The target was a bacterial type II toxin of the RelE/ParE family: MKIIYKDTFVERFEKQLKYIAKNNPKSARKLKSELLQRIKSIPENPYLFRKSIYFENDSIRDLVHKGYTIVFRIHENQIELFGFIRFQEKPTD

The starting design was an 81-residue minibinder: NELEEAVELAESLSESEDLSPETILKKVKKAAKILIKYDDEEAASALNFLRFLFSDEDDEDSEFAKVVRKAMRKRAKLFSQ

A model of the two together, with the target as the first chain:
């Protein structure tokens, strides 16, 4: 199962990481590394991740990590990473 | 094939902690040079993966990020993307 990095994901992620890195380079590097590890695990069992709270589509899932959400779509033999959201008015953990 | 090898080269850079900056830069340039030649979704994704990898570096100080961004602009011109 192949992982596809969409422009919309990387643009948002890059913006957030650059913001963090200005004053906390070590924290930005750590977040990137942790998210990469989580992303690489998605293909093992993509449907174990929660159904996205942002879309009414069972094939769209959320990877939640430390106040960040990666939104991805399961399509045929691909995992498409298309969304990246920092803390979005969520009442629950 | 050439595209698959370039995608694999780009992906291998996630495990490049022991490589010198010069070696990393050579590999980034090599992968990017090939990836811009293809209008495939996999090529676009591999370039975006390289952006992801270097996203924690300051744009002004990162030669890696500059190479990747330049390649993406060149590819976009070639394919009107």
């Amino acid at each position: 199962m192949k992982i596809i990095y969409k422009d919309t994901f990387v643009e948002r992620f890059e913006k957030q990481l650059k913001y963090i890195a200005k004053n906390n380079p070590k924290s930005a590097r750590k977040l990137k590394s942790e998210l990469l590890q989580r992303i690489k695990s998605i293909p093992e069992n993509p449907y174990l991740f929660r159904k996205s709270i942002y879309f009414e589509n069972d094939s769209i899932r959320d990877l939640v990590h430390k106040g960040y959400t990666i939104v991805f779509r399961i399509h045929e033999n691909q995992i498409e990473l298309f969304g990246f959201i920092r803390f979005q008015e969520k009442p629950t953990d | 094939n050439e595209l698959e090898e370039a995608v694999e080269l780009a992906e291998s850079l996630s495990e490049s902690e022991d490589l010198s900056p010069e070696t990393i830069l050579k590999k980034v340039k090599k992968a990017a040079k090939i990836l811009i030649k293809y209008d495939d979704e996999e090529a676009a994704s591999a370039l975006n993966f390289l952006r992801f990898l270097f996203s924690d570096e300051d744009d002004e100080d990162s030669e890696f990020a500059k190479v990747v961004r330049k390649a993406m602009r060149k590819r976009a011109k070639l394919f009107s993307q």

The site ran from a target strand bearing Lys2, Ile4 and Tyr5 to a helical surface, where hydrophobic Phe9, Val10, Phe13, Leu17, Leu36 and Ile39 lay among charged residues such as Glu14, Lys32 and Lys40. The binder met it mainly through its third helix and the following loop.

All structures and outcomes here came from computation, not experiment. Every mutation was made in the binder, and each mutant was compared with the baseline, the best design up to that point.

## Mutant 1

Glu42 to Arg was paired with Asn48 to Asp. Glu42 had formed a salt bridge with target Lys2, while Asn48 had hydrogen-bonded to target Asp7 and the Tyr5 backbone. The mutant was predicted to bind far worse, and no reliable complex emerged. Both mutations put like charges together, Arg by target Lys2 and Asp by target Asp7, so either could have been responsible.

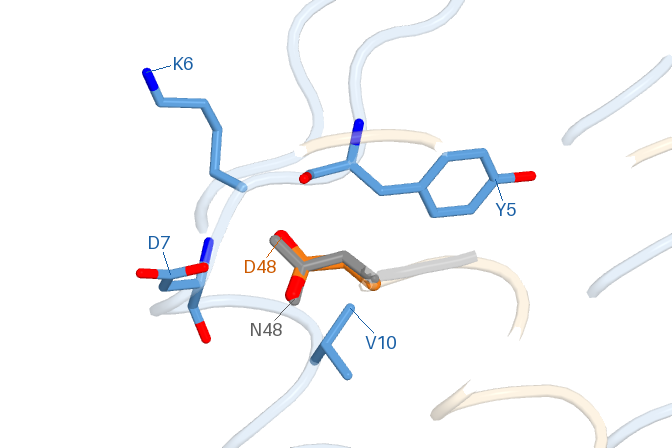
Asn48 to Asp, laid onto the baseline's pose near target Tyr5, Lys6, Asp7 and Val10, with the old side chain gray, the new one orange and target residues blue. The close-ups each come from a single predicted structure, whose polar contacts are dashed; the text goes by what most predictions agree on, which may be fewer bonds.

## Mutant 2

Phe49 to Ala altered a residue resting on target Tyr5, and Leu53 to Phe one whose backbone hydrogen-bonded to target Lys32. Predicted binding was worse. Ala49 still touched Tyr5, and Phe53 kept the bond while reaching target Leu36. That added contact may not have repaid the loss of a broad ring against Tyr5.

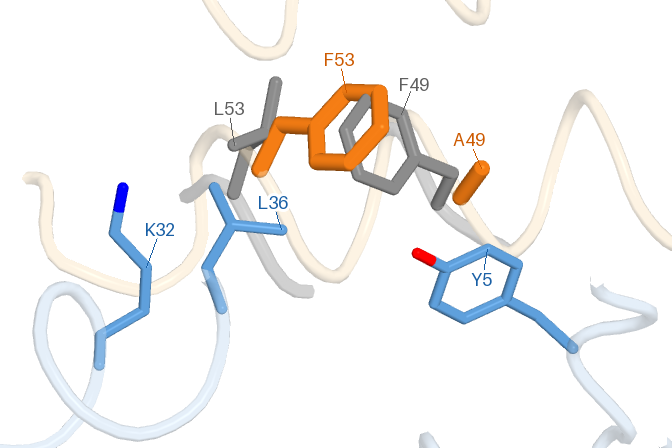
Leu53 to Phe and Phe49 to Ala, with target Tyr5, Lys32 and Leu36.

## Mutant 3

Phe52 to Tyr came with Phe79 to His. Phe52 had nestled among target Phe9, Phe13, Lys32, Leu36 and Ile39; Phe79 had no lasting contact. This mutant was predicted to bind better and became the baseline. Tyr52 lost Ile39 but hydrogen-bonded to the backbone of target Lys32 and Leu36, and binder Glu57 gained a salt bridge with Lys32. A ring that also supplied polar bonds plausibly helped, although His79, still out of contact, could have contributed indirectly.

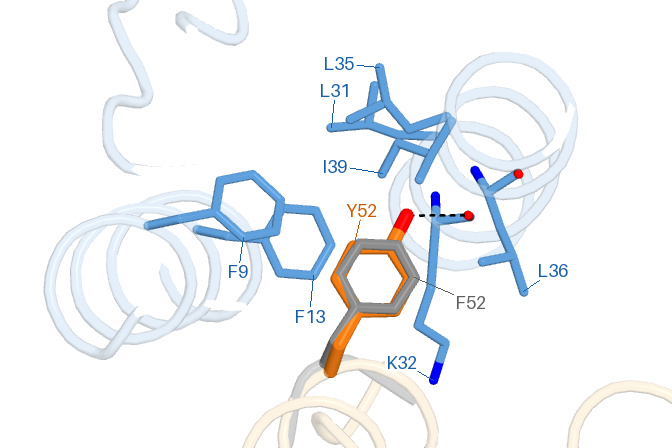
Phe52 to Tyr among target Phe9, Phe13, Lys32, Leu36 and Ile39.

## Mutant 4

The mutations were Phe49 to Arg, beside target Tyr5, and Glu57 to Tyr, at the salt bridge with target Lys32. The pair was predicted to bind much worse, without a dependable pose. Placing a charge where two aromatic rings had met was one possible cause, and adding bulk to the loop another.

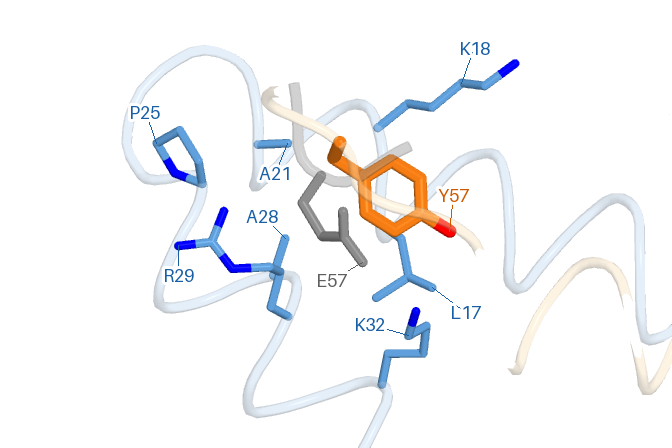
Glu57 to Tyr near target Ala28, Arg29 and Lys32.

## Mutant 5

Pro21 to Lys changed a residue outside the interface, and Glu57 to Val the partner of target Lys32. Predicted binding stayed about the same, and so the baseline stood. Val57 shifted to target Lys18 and Ala21, while binder Asp56 took over the salt bridge, perhaps compensating.

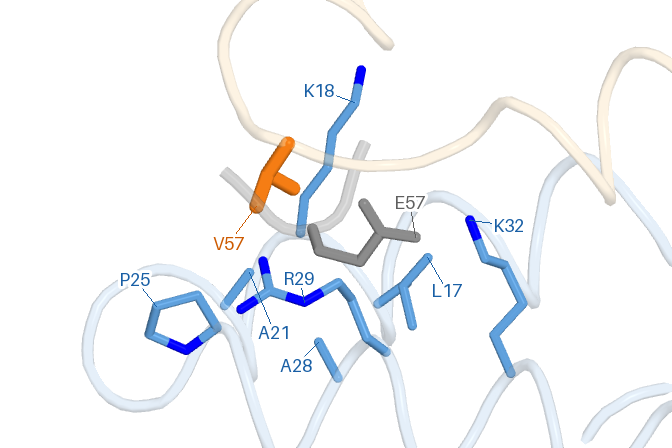
Glu57 to Val near target Lys18, Ala21 and Lys32.

## Mutant 6

Arg51 to Glu accompanied Phe54 to Ile. Arg51 had lain on target Val10 and formed a salt bridge with target Glu14; Phe54 had only grazed target Lys32. The prediction was for far worse binding, with no trustworthy placement. Charge reversal beside an acidic patch seemed the likelier cause, though it was not tested alone.

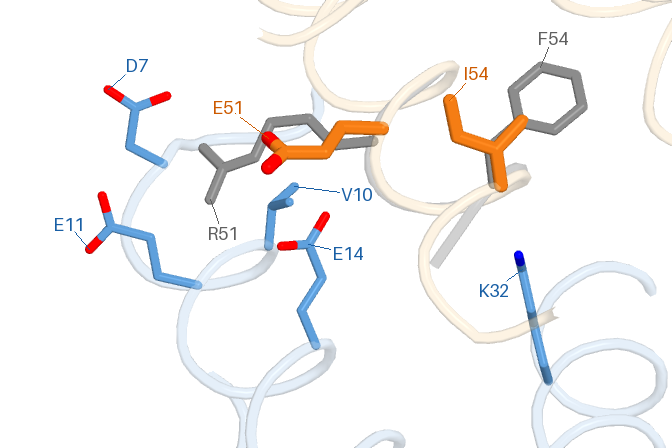
Arg51 to Glu and Phe54 to Ile, with target Val10, Glu11, Glu14 and Lys32.

## Mutant 7

Tyr52 to Phe removed the hydroxyl near the target backbone. Alongside came Asp59 to Glu, where Asp had brushed target Lys22, and Leu78 to Arg, outside the interface. The mutant was predicted to bind about as well as the baseline and was not kept. Phe52 regained target Ile39, and Glu59 settled against Lys22. The tyrosine's hydrogen bonds therefore looked dispensable in this combination.

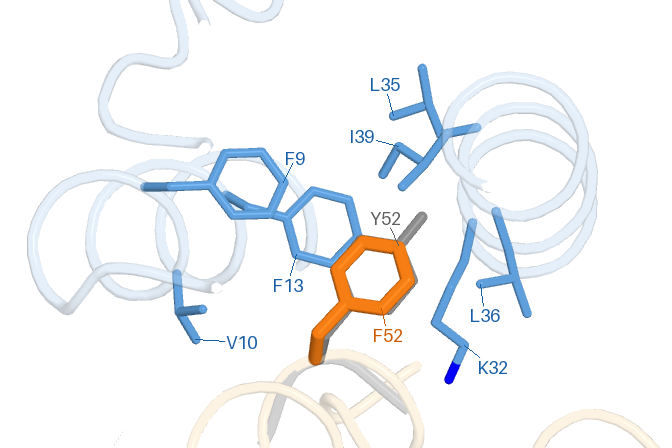
Tyr52 to Phe among target Phe9, Phe13, Leu36 and Ile39.

## Mutant 8

Glu42 to Val, Asn48 to Asp and Phe49 to Leu altered the partners of target Lys2, Asp7 and Tyr5, respectively. Together they were predicted to bind far worse, leaving the pose uncertain. Repulsion between Asp48 and target Asp7 was again plausible, but a salt bridge and a ring had also gone.

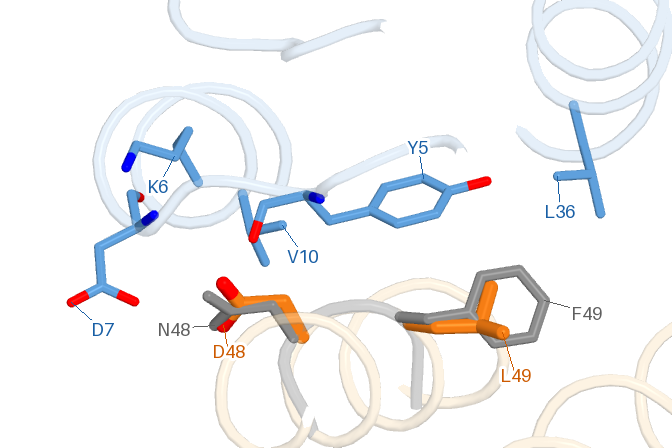
Asn48 to Asp and Phe49 to Leu, laid onto the baseline's pose near target Tyr5 and Asp7.

## Mutant 9

Asn48 to Asp and Phe49 to His, both beside target Tyr5, joined Asp56 to Asn, where Asp had skimmed target Leu17 and Ala21. Binding was predicted to be much worse, and no convincing complex formed. Asp48 had now failed with different companions each time, strengthening the suspicion that an acid did not suit the neighborhood of target Asp7.

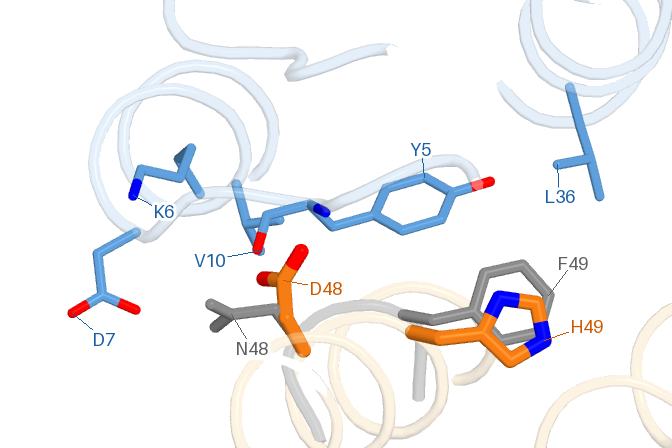
Asn48 to Asp and Phe49 to His, laid onto the baseline's pose near target Tyr5, Asp7 and Val10.

## Mutant 10

Arg51 to Tyr replaced the salt-bridge partner of target Glu14, and Tyr52 to Val the ring beside target Phe9 and Phe13. This combination was predicted to bind worse. Tyr51 merely leaned on Glu14, while Val52 touched target Val10, Phe13 and Leu36 but missed Phe9. Lost charge pairing, a less filled pocket or both probably explained the decline.

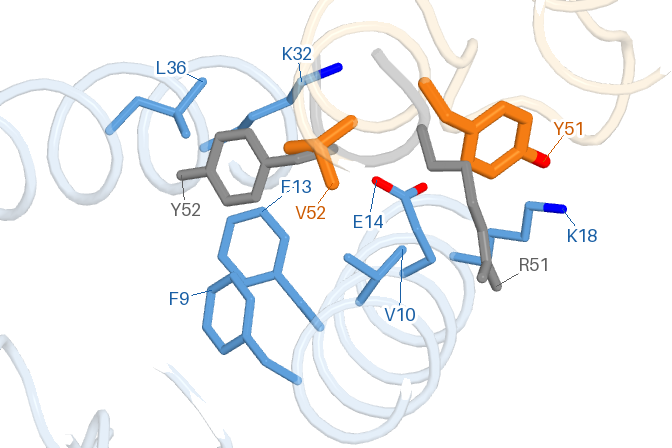
Tyr52 to Val and Arg51 to Tyr, with target Phe9, Phe13, Glu14 and Leu36.

## Mutant 11

Asn48 to Leu, Tyr52 to Phe and Ser55 to Ala each removed a polar group. Asn48 had bonded to target Tyr5 and Asp7, Tyr52 to the target backbone, and Ser55, through its own backbone, to target Lys32. Little changed in predicted binding, and the baseline remained. Leu48 lay along target Tyr5, Lys6, Asp7 and Val10, Phe52 broadened its contacts, and Ala55 met target Phe13, Glu14 and Leu17. Extra packing may have offset the missing bonds.

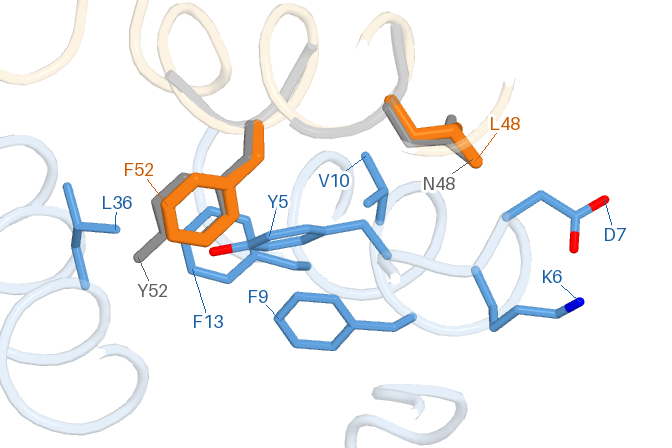
Tyr52 to Phe and Asn48 to Leu, with target Tyr5, Asp7, Phe9 and Phe13.

## Mutant 12

Asn1 to Ser, outside the interface, came with Ser55 to Ile and Asp56 to Pro. Ser55 had offered its backbone bond to target Lys32, and Asp56 a glancing touch on target Leu17 and Ala21. The mutant was predicted to bind better, and all three mutations entered the baseline. Ile55 kept the bond and covered target Phe13, Glu14 and Leu17, Pro56 rested on target Lys18, and binder Arg51 gained a salt bridge with target Glu11. Hydrophobic burial and a stiffer loop were plausible but inseparable contributions.

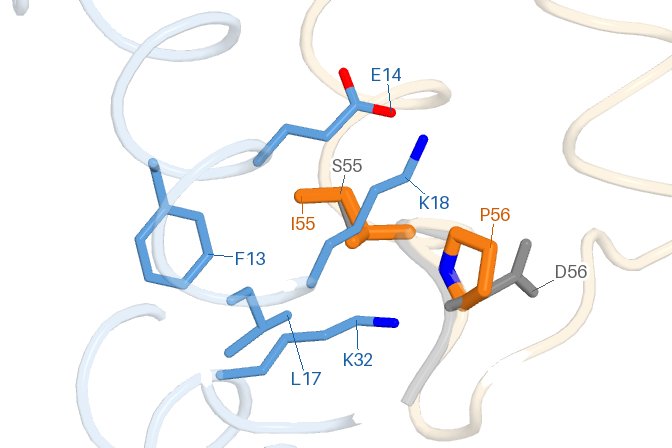
Ser55 to Ile and Asp56 to Pro, with target Phe13, Glu14, Leu17 and Lys18.

## Mutant 13

Glu15 to Lys, Glu42 to Phe and Glu57 to Arg replaced the salt-bridge partners of target Lys40, Lys2 and Lys32, respectively. Far worse binding was predicted, with no settled pose. Removing these acids, and putting positive charges in place of two, probably clashed with the target's basic rim.

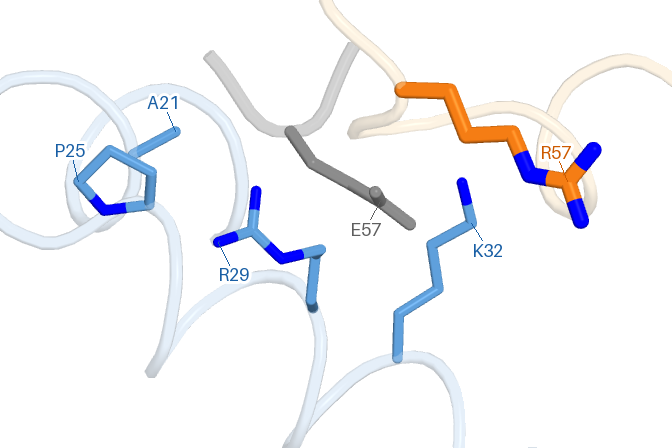
Glu57 to Arg, laid onto the baseline's pose near target Arg29 and Lys32.

## Mutant 14

Asn48 to Leu and Tyr52 to Phe again removed hydrogen-bonding groups facing target Asp7 and the target backbone, now with Ile55 to Ala beside target Phe13, Glu14 and Leu17. The mutant was predicted to bind comparably and was set aside. Ala55 retained only Phe13 and the backbone bond to target Lys32, but Leu48 reached target Lys6 and Phe52 added target Tyr5, Val10 and Ile39, possibly balancing the losses.

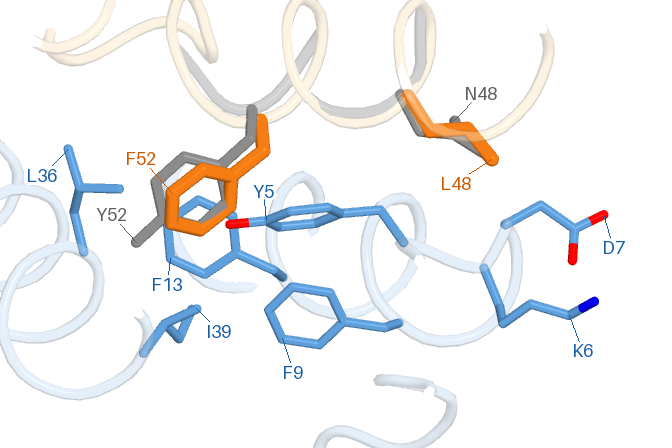
Tyr52 to Phe and Asn48 to Leu, with target Tyr5, Lys6, Phe13 and Ile39.

## Mutant 15

Lys30 to Glu and Arg69 to Lys changed residues with no persistent target contact. Predicted binding was essentially unchanged, so neither was retained. Lys69 formed a salt bridge with target Glu14 but also approached target Lys18, and attraction and repulsion may have cancelled.

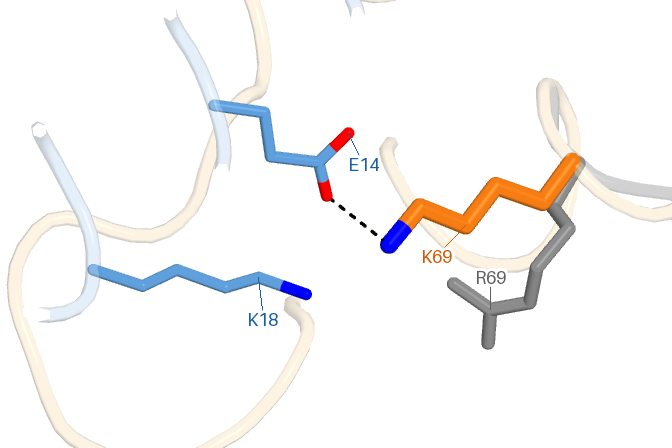
Arg69 to Lys near target Glu14 and Lys18.

## Mutant 16

Asn48 to Leu and Tyr52 to Phe were made with Ile55 left in place, again removing the groups bonded to target Asp7 and the target backbone. This time the mutant was predicted to bind far worse. Leu48 packed as before, but Phe52 missed target Tyr5 and binder Glu57 lost its packing against target Lys32. These small differences hardly explained the drop. Since only position 55 distinguished it from mutant 14, the pair was apparently tolerated with Ala there but not with Ile.

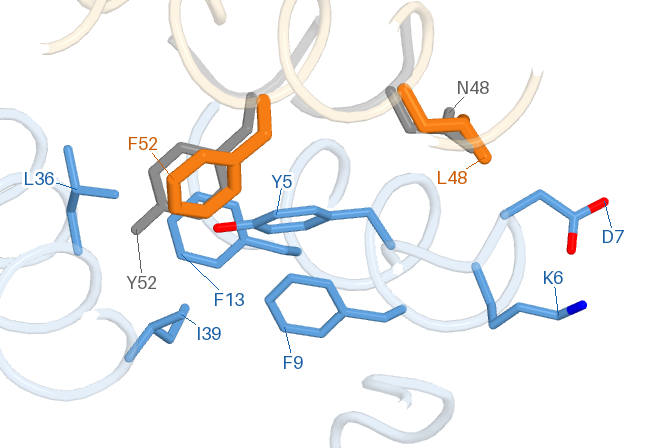
Tyr52 to Phe and Asn48 to Leu, with target Tyr5, Asp7, Phe9 and Leu36.

## Mutant 17

Ala32 to Val lay outside the interface, Glu57 to Val removed the acid paired with target Lys32, and Met72 to Leu altered a faint contact with target Asp7. The prediction showed no clear change, and the baseline held. Val57 touched target Leu17, Ala28 and Arg29, while binder Asp58 formed a salt bridge with Arg29. Once more, a neighboring acid seemed to compensate.

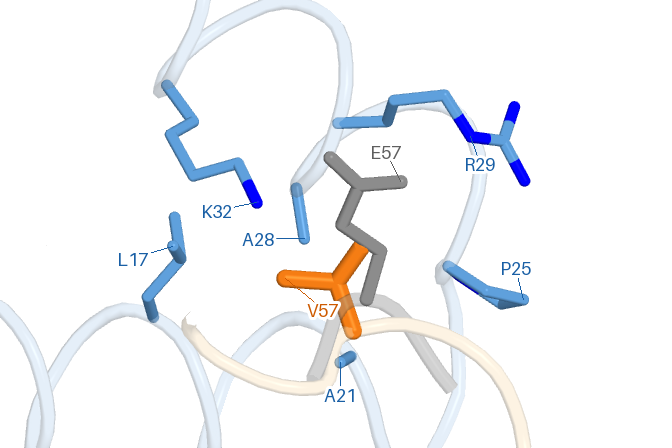
Glu57 to Val near target Leu17, Ala28, Arg29 and Lys32.

## Mutant 18

Pro21 to Lys, outside the interface, was combined with Asn48 to Leu, at the hydrogen bonds to target Tyr5 and Asp7. The mutant was predicted to bind much worse and could not be placed reliably. Lys21 had been tolerated in mutant 5, so suspicion fell on Leu48, again accompanied by Ile55.

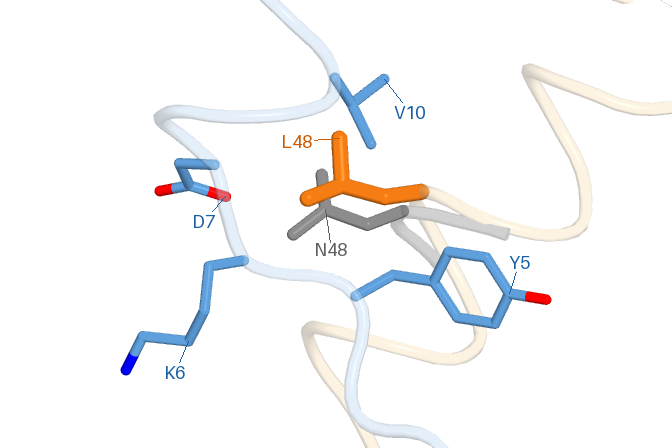
Asn48 to Leu, laid onto the baseline's pose near target Tyr5, Lys6, Asp7 and Val10.

## Mutant 19

Glu15 to Pro and Glu42 to Gln replaced the partners of target Lys40 and Lys2, while Tyr52 to Ser removed the ring from the hydrophobic pocket. Predicted binding was far worse. Pro15 and Gln42 made no lasting contact, and Ser52 touched only target Phe13. The emptied pocket and lost salt bridges probably shared the cost.

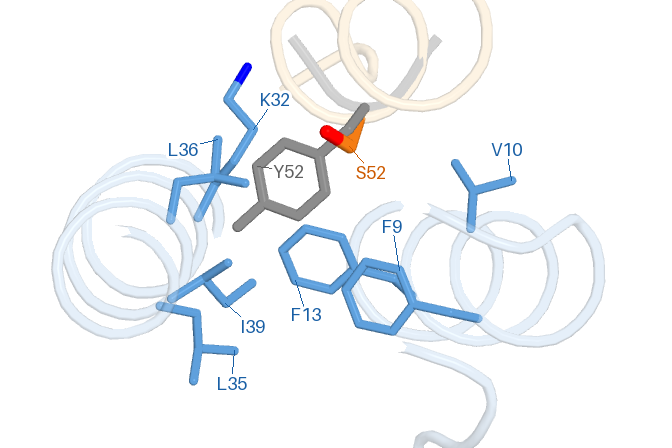
Tyr52 to Ser among target Phe9, Phe13, Leu36 and Ile39.

## The final design

Mutant 12 was the best overall, carrying Asn1 to Ser, Phe52 to Tyr, Ser55 to Ile, Asp56 to Pro and Phe79 to His. It was predicted to bind better than the starting design, through a confidently modelled interface.

Its sequence was: SELEEAVELAESLSESEDLSPETILKKVKKAAKILIKYDDEEAASALNFLRYLFIPEDDEDSEFAKVVRKAMRKRAKLHSQ

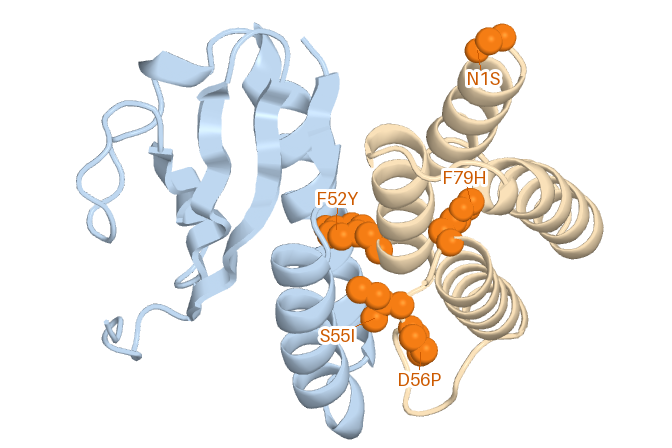
The final complex, with the target pale blue, the binder pale orange and side chains that differ from the start as orange spheres.

## What the target wanted

The predictions favored an aromatic ring at binder position 52, Tyr or in some combinations Phe, filling the pocket of target Phe9, Phe13 and Leu36. They also favored Phe49 against target Tyr5, and hydrophobic Ile55 with Pro56 over target Phe13, Leu17 and Lys18. Position 48 was best served by a neutral, hydrogen-bonding Asn; Leu was tolerated only alongside Phe52 and Ala55.

Around this core, the predictions favored complementary charges: Arg51 facing target Glu11 and Glu14, and Glu15 and Glu42 facing target Lys40 and Lys2. Glu57 could give way to Val when another loop acid paired with the target. Although mutations were always tested in groups, the pattern argued against acids at binder positions 48 and 51, small side chains at 52, replacing Phe49, and positive charges opposite the target's lysines.